The target is a bacterial peptidoglycan-associated protein.

Target sequence: MKSFFQICLILLVGSVFINCQNKKIAAPTSNYSLQSVYFDYDQDFIRGDATGSMQGNAGYLKQHPNTTVTIEGNCDSRGTNEYNLALGQRRATSSKNYLVNLGISPSRMNTVSYGEEKQVCYNNNESCWQRNRRVDLRR

Starting minibinder sequence: MSLREEARRKAKEYIAAGLSDDMTALGQMVYQMASNPNVSEDVLRRAFSQVKKIGDKKLRERAAQ

A model of the two together, with the target as the first chain:
């Protein structure tokens, strides 16, 4: 006899749970922005701490499927202009390949290197050089 | 010959010559820029001038060996 009351209570509680489950997160539709990605001295591999920035860049490109970007490779001023031009191109290519692996079509991404010619910081210290060792994504 | 035609021709030469991985990447960069109408000729000319200086020097050095 008590089992019928338990079955009725379960059905009533089930209706209440439907309303509680409607608190799913509101997914922002366009919160992504294109972010610069930073490199270590003389390196062209994507650092482990850049994963979030690259996922954000991929998210932006997926949310804007008609957008083509230019991936601009940059270096600090240490070394020759010739060496840094090649290093900047390797950084841009590594970043493109990373985004391809995140599902972005290669036809949507062009690469260019500016080497050391587009400095954003001119002081001779590590905090300044780090700001220059970067790729930028331009639409 | 136009800037874009010259840049593509020289880029193919640097890539085909197999001078180095870096020179191949620079050749590919110039080829892509020259083939993309959204890249202005001023940007292309600056990048191509720098790559050409490097690439032509390496070709001359190889020919002198």
């Amino acid at each position: 006899m008590k089992s019928f009351f338990q079955i009725c209570l379960i059905l009533l509680v089930g209706s209440v749970f439907i309303n509680c489950q409607n608190k799913k997160i509101a997914a922002p539709t366009s919160n992504y922005s294109l972010q610069s990605v930073y490199f270590d001295y003389d390196q062209d591999f994507i650092r482990g701490d850049a994963t979030g920035s690259m996922q954000g860049n991929a998210g932006y490109l997926k949310q804007h499927p008609n957008t083509t970007v230019t991936i601009e490779g940059n270096c600090d001023s240490r070394g020759t202009n010739e060496y840094n031009l090649a290093l900047g191109q390797r950084r841009a290519t590594s970043s493109k390949n990373y985004l391809v692996n995140l599902g972005i079509s290669p036809s949507r991404m062009n690469t260019v290197s500016y080497g050391e010619e587009k400095q954003v910081c001119y002081n001779n210290n590590e905090s300044c050089w780090q700001r220059n060792r970067r790729v930028d994504l331009r639409r | 010959m136009s800037l874009r035609e010259e840049a593509r021709r020289k880029a193919k030469e640097y890539i085909a010559a197999g001078l180095s991985d870096d020179m191949t990447a620079l050749g590919q960069m110039v080829y892509q820029m020259a083939s993309n109408p959204n890249v202005s000729e001023d940007v292309l000319r600056r990048a191509f001038s720098q790559v050409k200086k490097i690439g032509d020097k390496k070709l001359r050095e190889r020919a002198a060996q």

All structures and binding changes described here are computed predictions, not laboratory measurements.

Q: The starting design has no reliably modelled position on the target, so its residues have no contacts to name. What does L26A do in the binder's second helix?

A: The change is computed to be unfavorable, and the starting design remains the running best. Alanine removes most of a hydrophobic side chain, but the variant's placement is also uncertain, so no particular contact can be blamed.

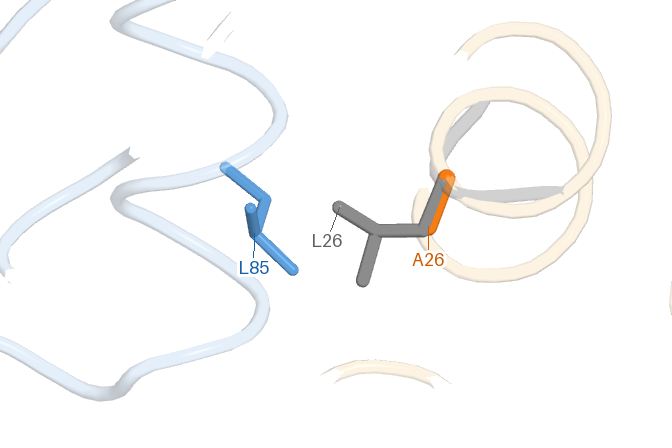
L26A near target L85, with the designs superimposed, the old side chain gray, the new one orange and target residues blue. Each close-up shows one of several predicted models, with close polar atoms joined by dashes; the text counts only contacts that most of the models share.

Q: What about M29F, which trades a flexible side chain for an aromatic ring in the same helix?

A: Predicted affinity falls. The binder still has no dependable docking position, which leaves the reason open.

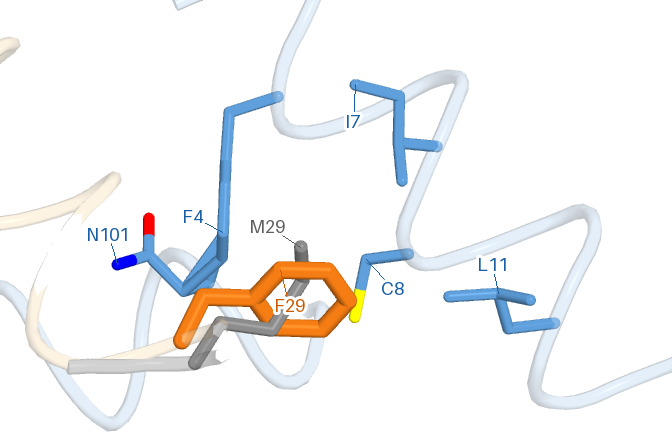
M29F in superimposed designs, with target F4, I7, C8, L11 and N101.

Q: How does K58S fare, removing a positive charge from the binder's third helix?

A: The calculation disfavors it. Serine is short and neutral, but neither model is certain enough to show whether reach or charge matters.

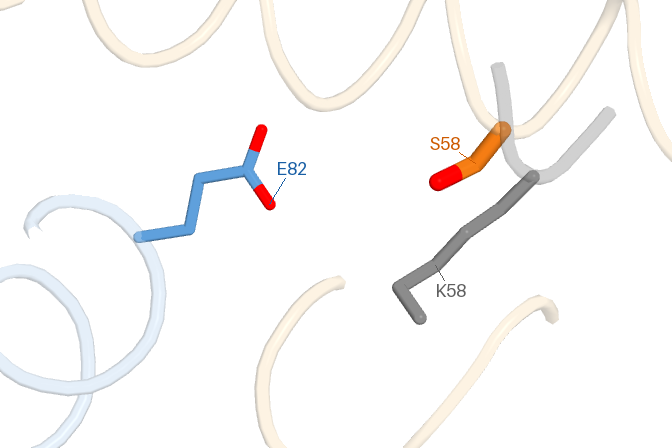
K58S beside target E82.

Q: And if the second helix gives up a negative charge, through D22A?

A: This is expected to hurt. With the binding arrangement unresolved, the loss cannot be traced to a target partner.

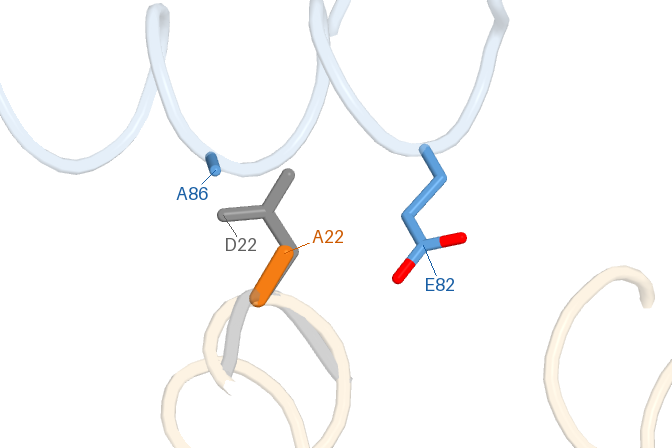
D22A in superimposed designs, with target E82 and A86.

Q: V51N makes a hydrophobic position in the third helix polar. What follows?

A: The variant is predicted to bind more weakly. Asparagine is generally a poor helix former and might disturb the binder itself, though there are no trustworthy contacts to support an explanation.

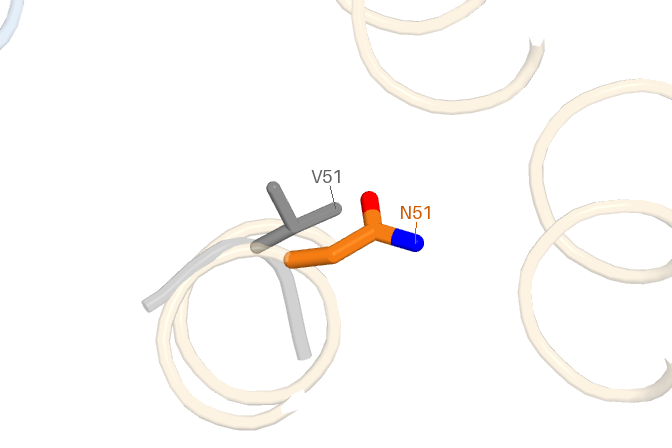
V51N in superimposed designs, with no target residue close enough to draw.

Q: What happens when R46N puts a short, neutral amide in place of a long, charged side chain in that helix?

A: Predicted affinity drops. The binder's placement stays uncertain, and so does the cause.

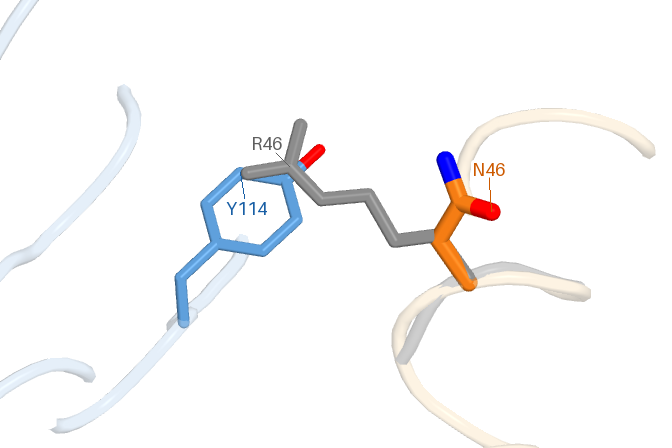
R46N in superimposed designs, with target Y114.

Q: Back at binder position 26, how does the larger, aromatic side chain of L26Y compare with leucine?

A: It is computed to be unfavorable, again without a settled placement. Both shrinking and enlarging this residue score worse, suggesting that leucine's size or shape suits the position.

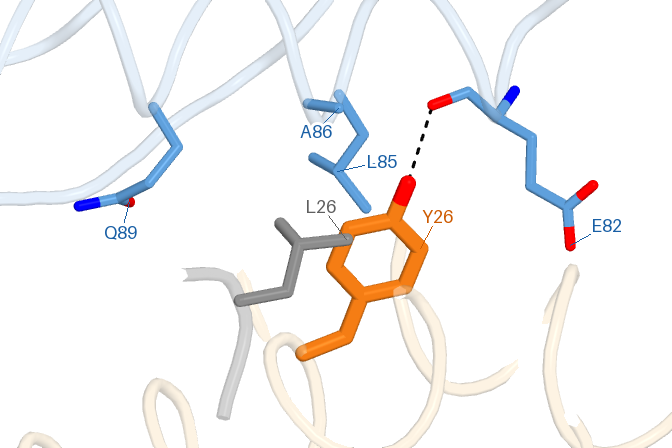
L26Y with target E82, L85, A86 and Q89.

Q: What does S35N, an exchange of small polar residues in the second helix, do?

A: Predicted affinity is essentially unchanged, and the docking remains unresolved. The starting design is still the running best.

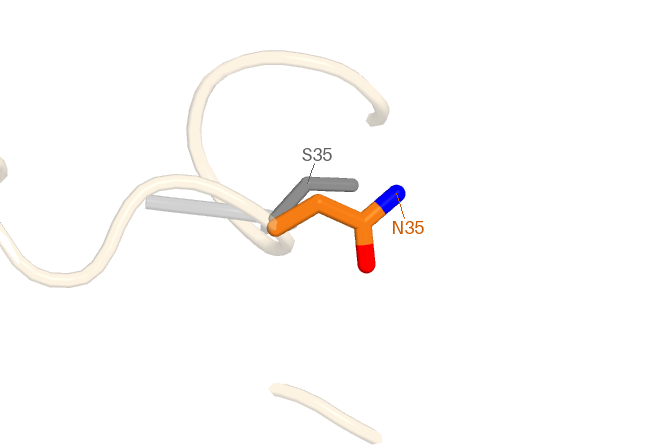
S35N, with no target residue close enough to draw.

Q: Binder M29 has no assignable contacts either. What comes of M29T, which installs a short, branched side chain with a hydroxyl group?

A: Predicted affinity rises sharply, and this variant becomes the running best. The binder now has a credible modelled position, with its T29 resting against Q89 on a target helix. Since threonine is favored over methionine and phenylalanine is disfavored, a plausible inference is that a compact residue lets the helices approach each other. Its polarity may also suit the neighboring glutamine.

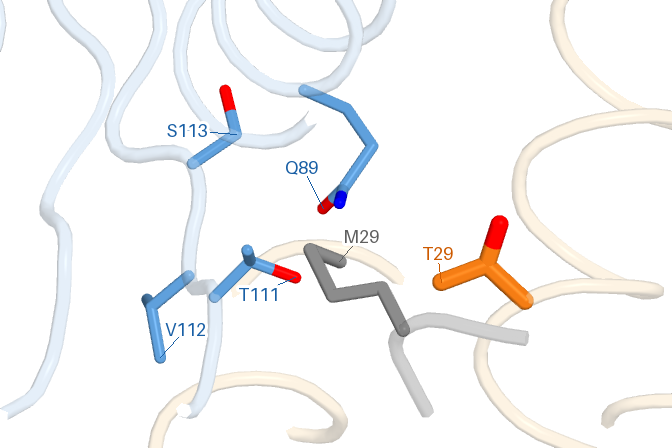
M29T with target Q89, T111, V112 and S113.

Q: In this running best, binder Q50 on the third helix lies against target L85 and Y114. What is the effect of Q50M?

A: The change is favored by the calculation and is carried forward with M29T. Binder M50 keeps those neighbors and also reaches target E117. Methionine is about as long as glutamine but lacks the polar amide, which probably makes it a better match for a leucine and an aromatic ring.

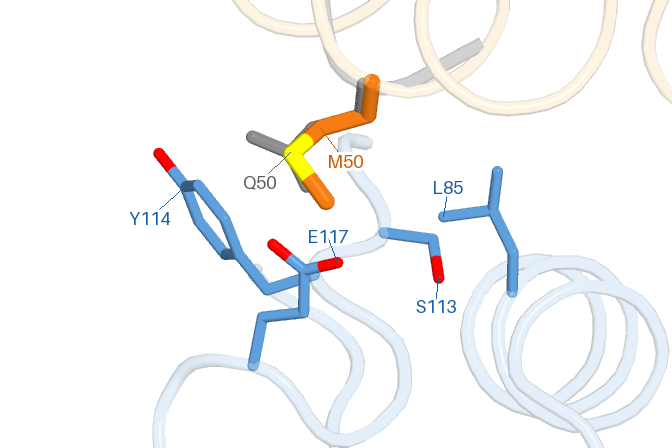
Q50M with target L85, S113, Y114 and E117.

Q: About a helical turn away, binder A47 only grazes V112 on a target strand. How does A47Y turn out?

A: The variant is predicted to bind much more weakly and is set aside. The tyrosine does press against target Q89, V112 and S113. However, binder R46 loses its salt bridge to target E72 and its hydrogen bond to target Y114, while binder M50 loses touch with target E117. The ring seems to act as a wedge, making its own contacts at its neighbors' expense.

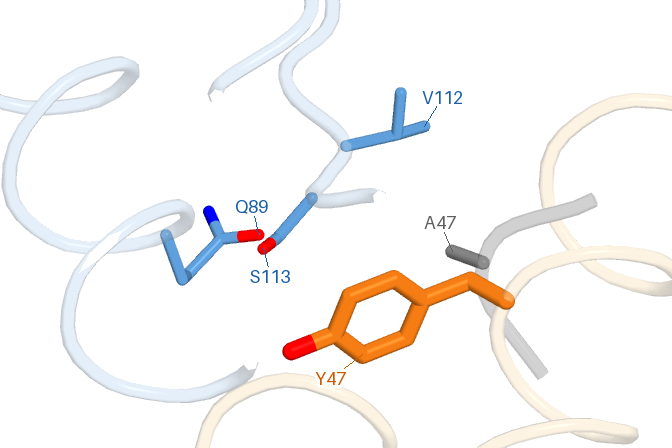
A47Y with target Q89, V112 and S113.

Q: Binder V51, also in the third helix, makes only slight contact with target L85. What happens when V51I adds a carbon?

A: Predicted affinity falls steeply, so valine stays. Isoleucine merely brushes the same target residue, and the contacts do not explain the loss. As asparagine was also disfavored in the starting design, this position may have particular packing needs within the binder.

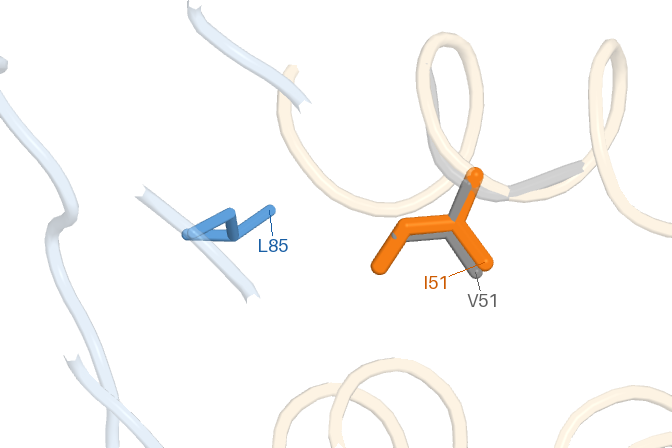
V51I in superimposed designs, with target L85.

Q: Binder A25, in the second helix, has no consistent contact with the target. What does A25Y do?

A: It is expected to help, and it joins M29T and Q50M in the running best. Binder Y25 lies against A86, Q89 and R90 on the target helix. Meanwhile, binder M23 exchanges a backbone hydrogen bond to target E82 for packing against that residue. The ring probably covers surface that alanine could not reach. Compare A47Y: the same substitution appears to have room here, where the alanine was clear of the target.

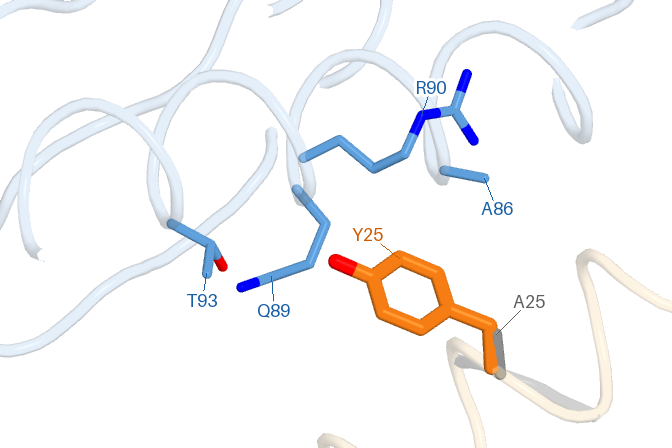
A25Y with target A86, Q89, R90 and T93.

Q: Binder K58 now lies against target E82 and forms a salt bridge with it. What is the outcome of K58H?

A: The calculation strongly disfavors it, and the running best stands. The variant can no longer be placed reliably on the target. Histidine is shorter than lysine and mostly uncharged at neutral pH, so it probably cannot maintain the bridge. The earlier result with serine also fits a need for length and positive charge.

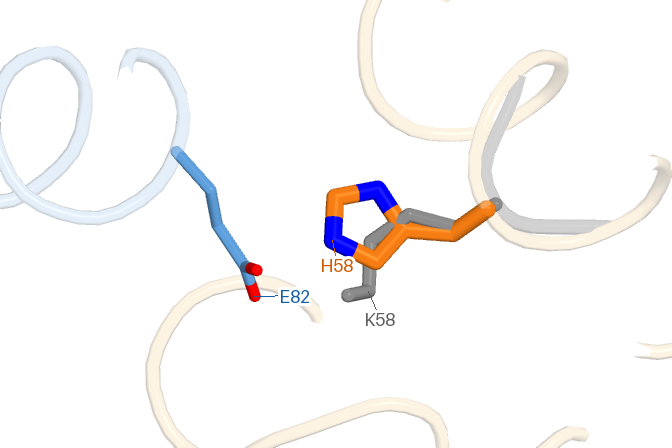
K58H in superimposed designs, with target E82.

Q: Binder L26 sits against target L85 and A86. How does L26R fare there?

A: It is computed to be highly unfavorable, and the modelled docking becomes uncertain. Arginine would bring a long, charged side chain to a nonpolar patch. Together with the alanine and tyrosine variants, this suggests that the patch wants a medium-sized aliphatic partner, and leucine is kept.

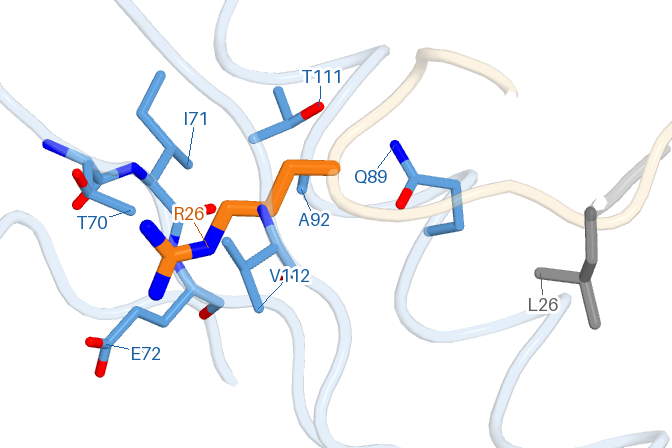
L26R in superimposed designs, with target residues including T70, E72, Q89 and V112.

Q: Binder D22 forms a salt bridge with target R90 and touches target A86 and E82, the latter sharing its negative charge. What does D22Y bring?

A: Predicted affinity drops sharply, and no dependable binding arrangement remains. Tyrosine would remove the repulsion from target E82, but it also gives up the salt bridge and adds considerable bulk. Those costs apparently outweigh any relief, so aspartate stays.

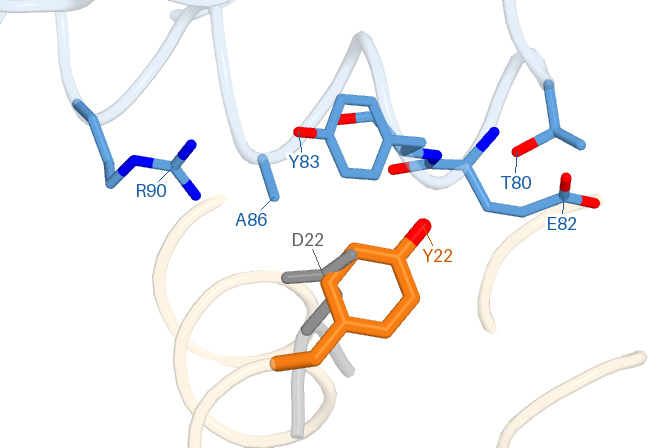
D22Y with target T80, E82, Y83, A86 and R90.

Q: Binder R46 has a salt bridge to target E72 and a hydrogen bond to target Y114. What happens with R46K, which keeps the charge?

A: The calculation finds little difference, and the running best retains arginine. Lysine only skims target V112 and Y114, making neither polar interaction, so these seem dispensable. Asparagine was disfavored in the starting design, which may mean that length or positive charge matters more than the exact bonds. It also suggests that losing these bonds was not the whole problem with A47Y.

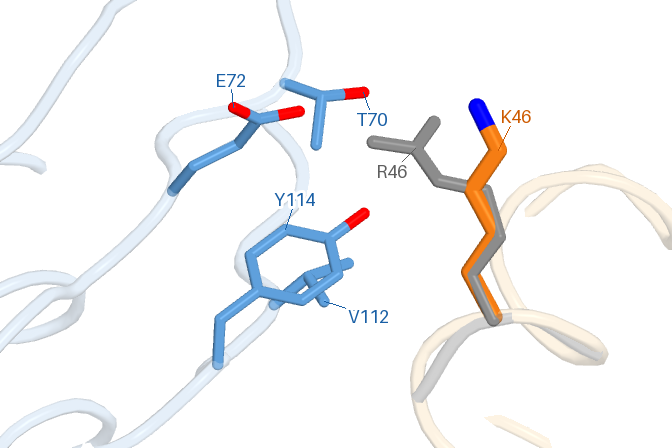
R46K with target T70, E72, V112 and Y114.

Q: D22E likewise keeps a charge, lengthening the binder side chain that pairs with target R90 beside target E82. What is the result?

A: The change is expected to hurt greatly, and the binder loses its well-defined placement. Charge alone is evidently not enough. The extra carbon may misalign the carboxylate with target R90 or bring it too near target E82.

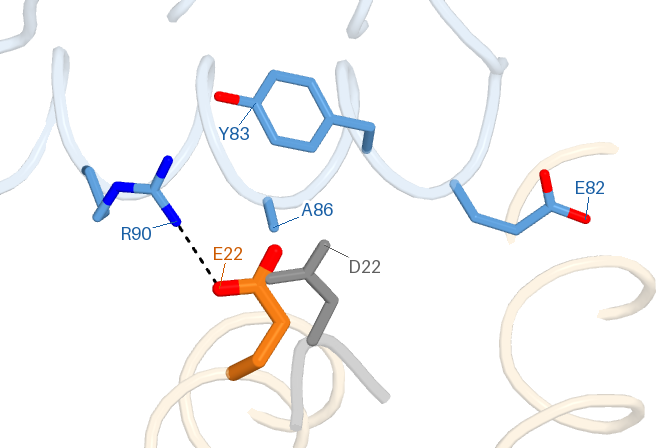
D22E with target E82, Y83, A86 and R90.

Q: What about D22N, which keeps aspartate's size at this spot between target E82 and R90 but removes its charge?

A: This variant is predicted to bind far more weakly. Binder N22 only brushes target E82, Y83, A86 and R90, and the whole binder shifts. Its T29 gains contact with target L85 and a hydrogen bond to target Q89, and its M33 meets target V112. However, binder S20 loses its hydrogen bond to target E82, binder M23 stops packing there, and binder V43 leaves target N110. With alanine, tyrosine and glutamate also disfavored, the likely requirement is negative charge on a short side chain.

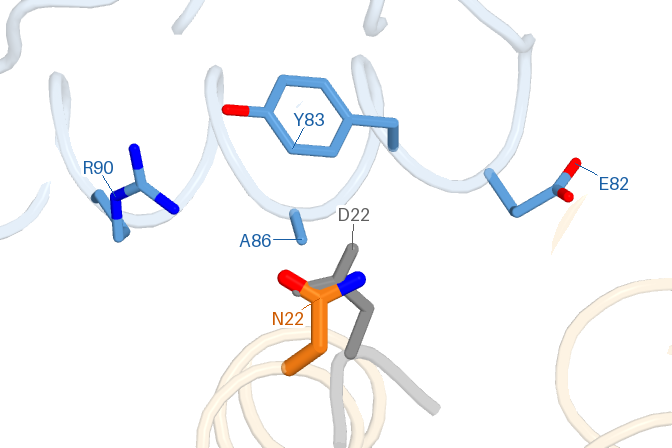
D22N with target E82, Y83, A86 and R90.

The best design overall carries A25Y, M29T and Q50M. It has a confidently modelled interface and is predicted to bind far more tightly than the starting design.

Final sequence: MSLREEARRKAKEYIAAGLSDDMTYLGQTVYQMASNPNVSEDVLRRAFSMVKKIGDKKLRERAAQ

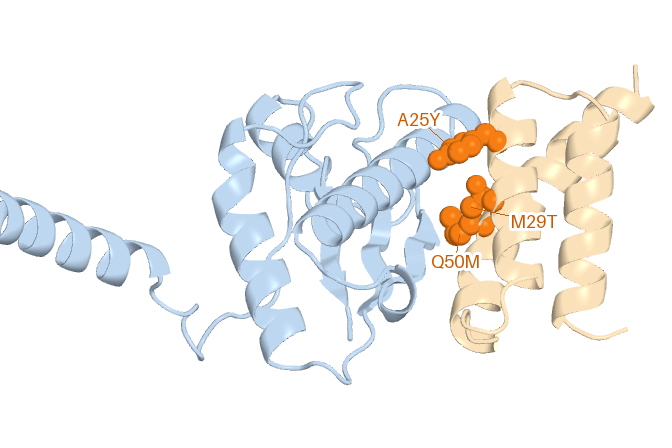
The final complex, with the target pale blue, the binder pale orange and the side chains that differ from the start as orange spheres.

The predictions favor a binder whose second and third helices cover the target helix around E82 to R90 and reach the neighboring strands and loop. At the center, they favor leucine at binder position 26 against target L85 and A86, and methionine at 50 against target L85, Y114 and E117. Target Q89 is best met by a compact threonine at binder position 29, with tyrosine at 25 extending the coverage to target A86 and R90.

Around this center, the predictions favor a short acid at binder position 22 for target R90 and lysine at 58 for target E82. Either arginine or lysine serves at binder position 46. Other modelled contacts have not been tested by substitution: binder S20 and M23 with target E82, binder V43 with target N110, binder K53 with target E117, and binder I54 with target N81, E82 and L85.

The calculations argue against bulky rings at binder positions 29 and 47, and against the replacements tried at 22, 26, 51 and 58. Even the conservative changes D22E, D22N and V51I carry large predicted costs, so chemical similarity is no guarantee of a fit on this target.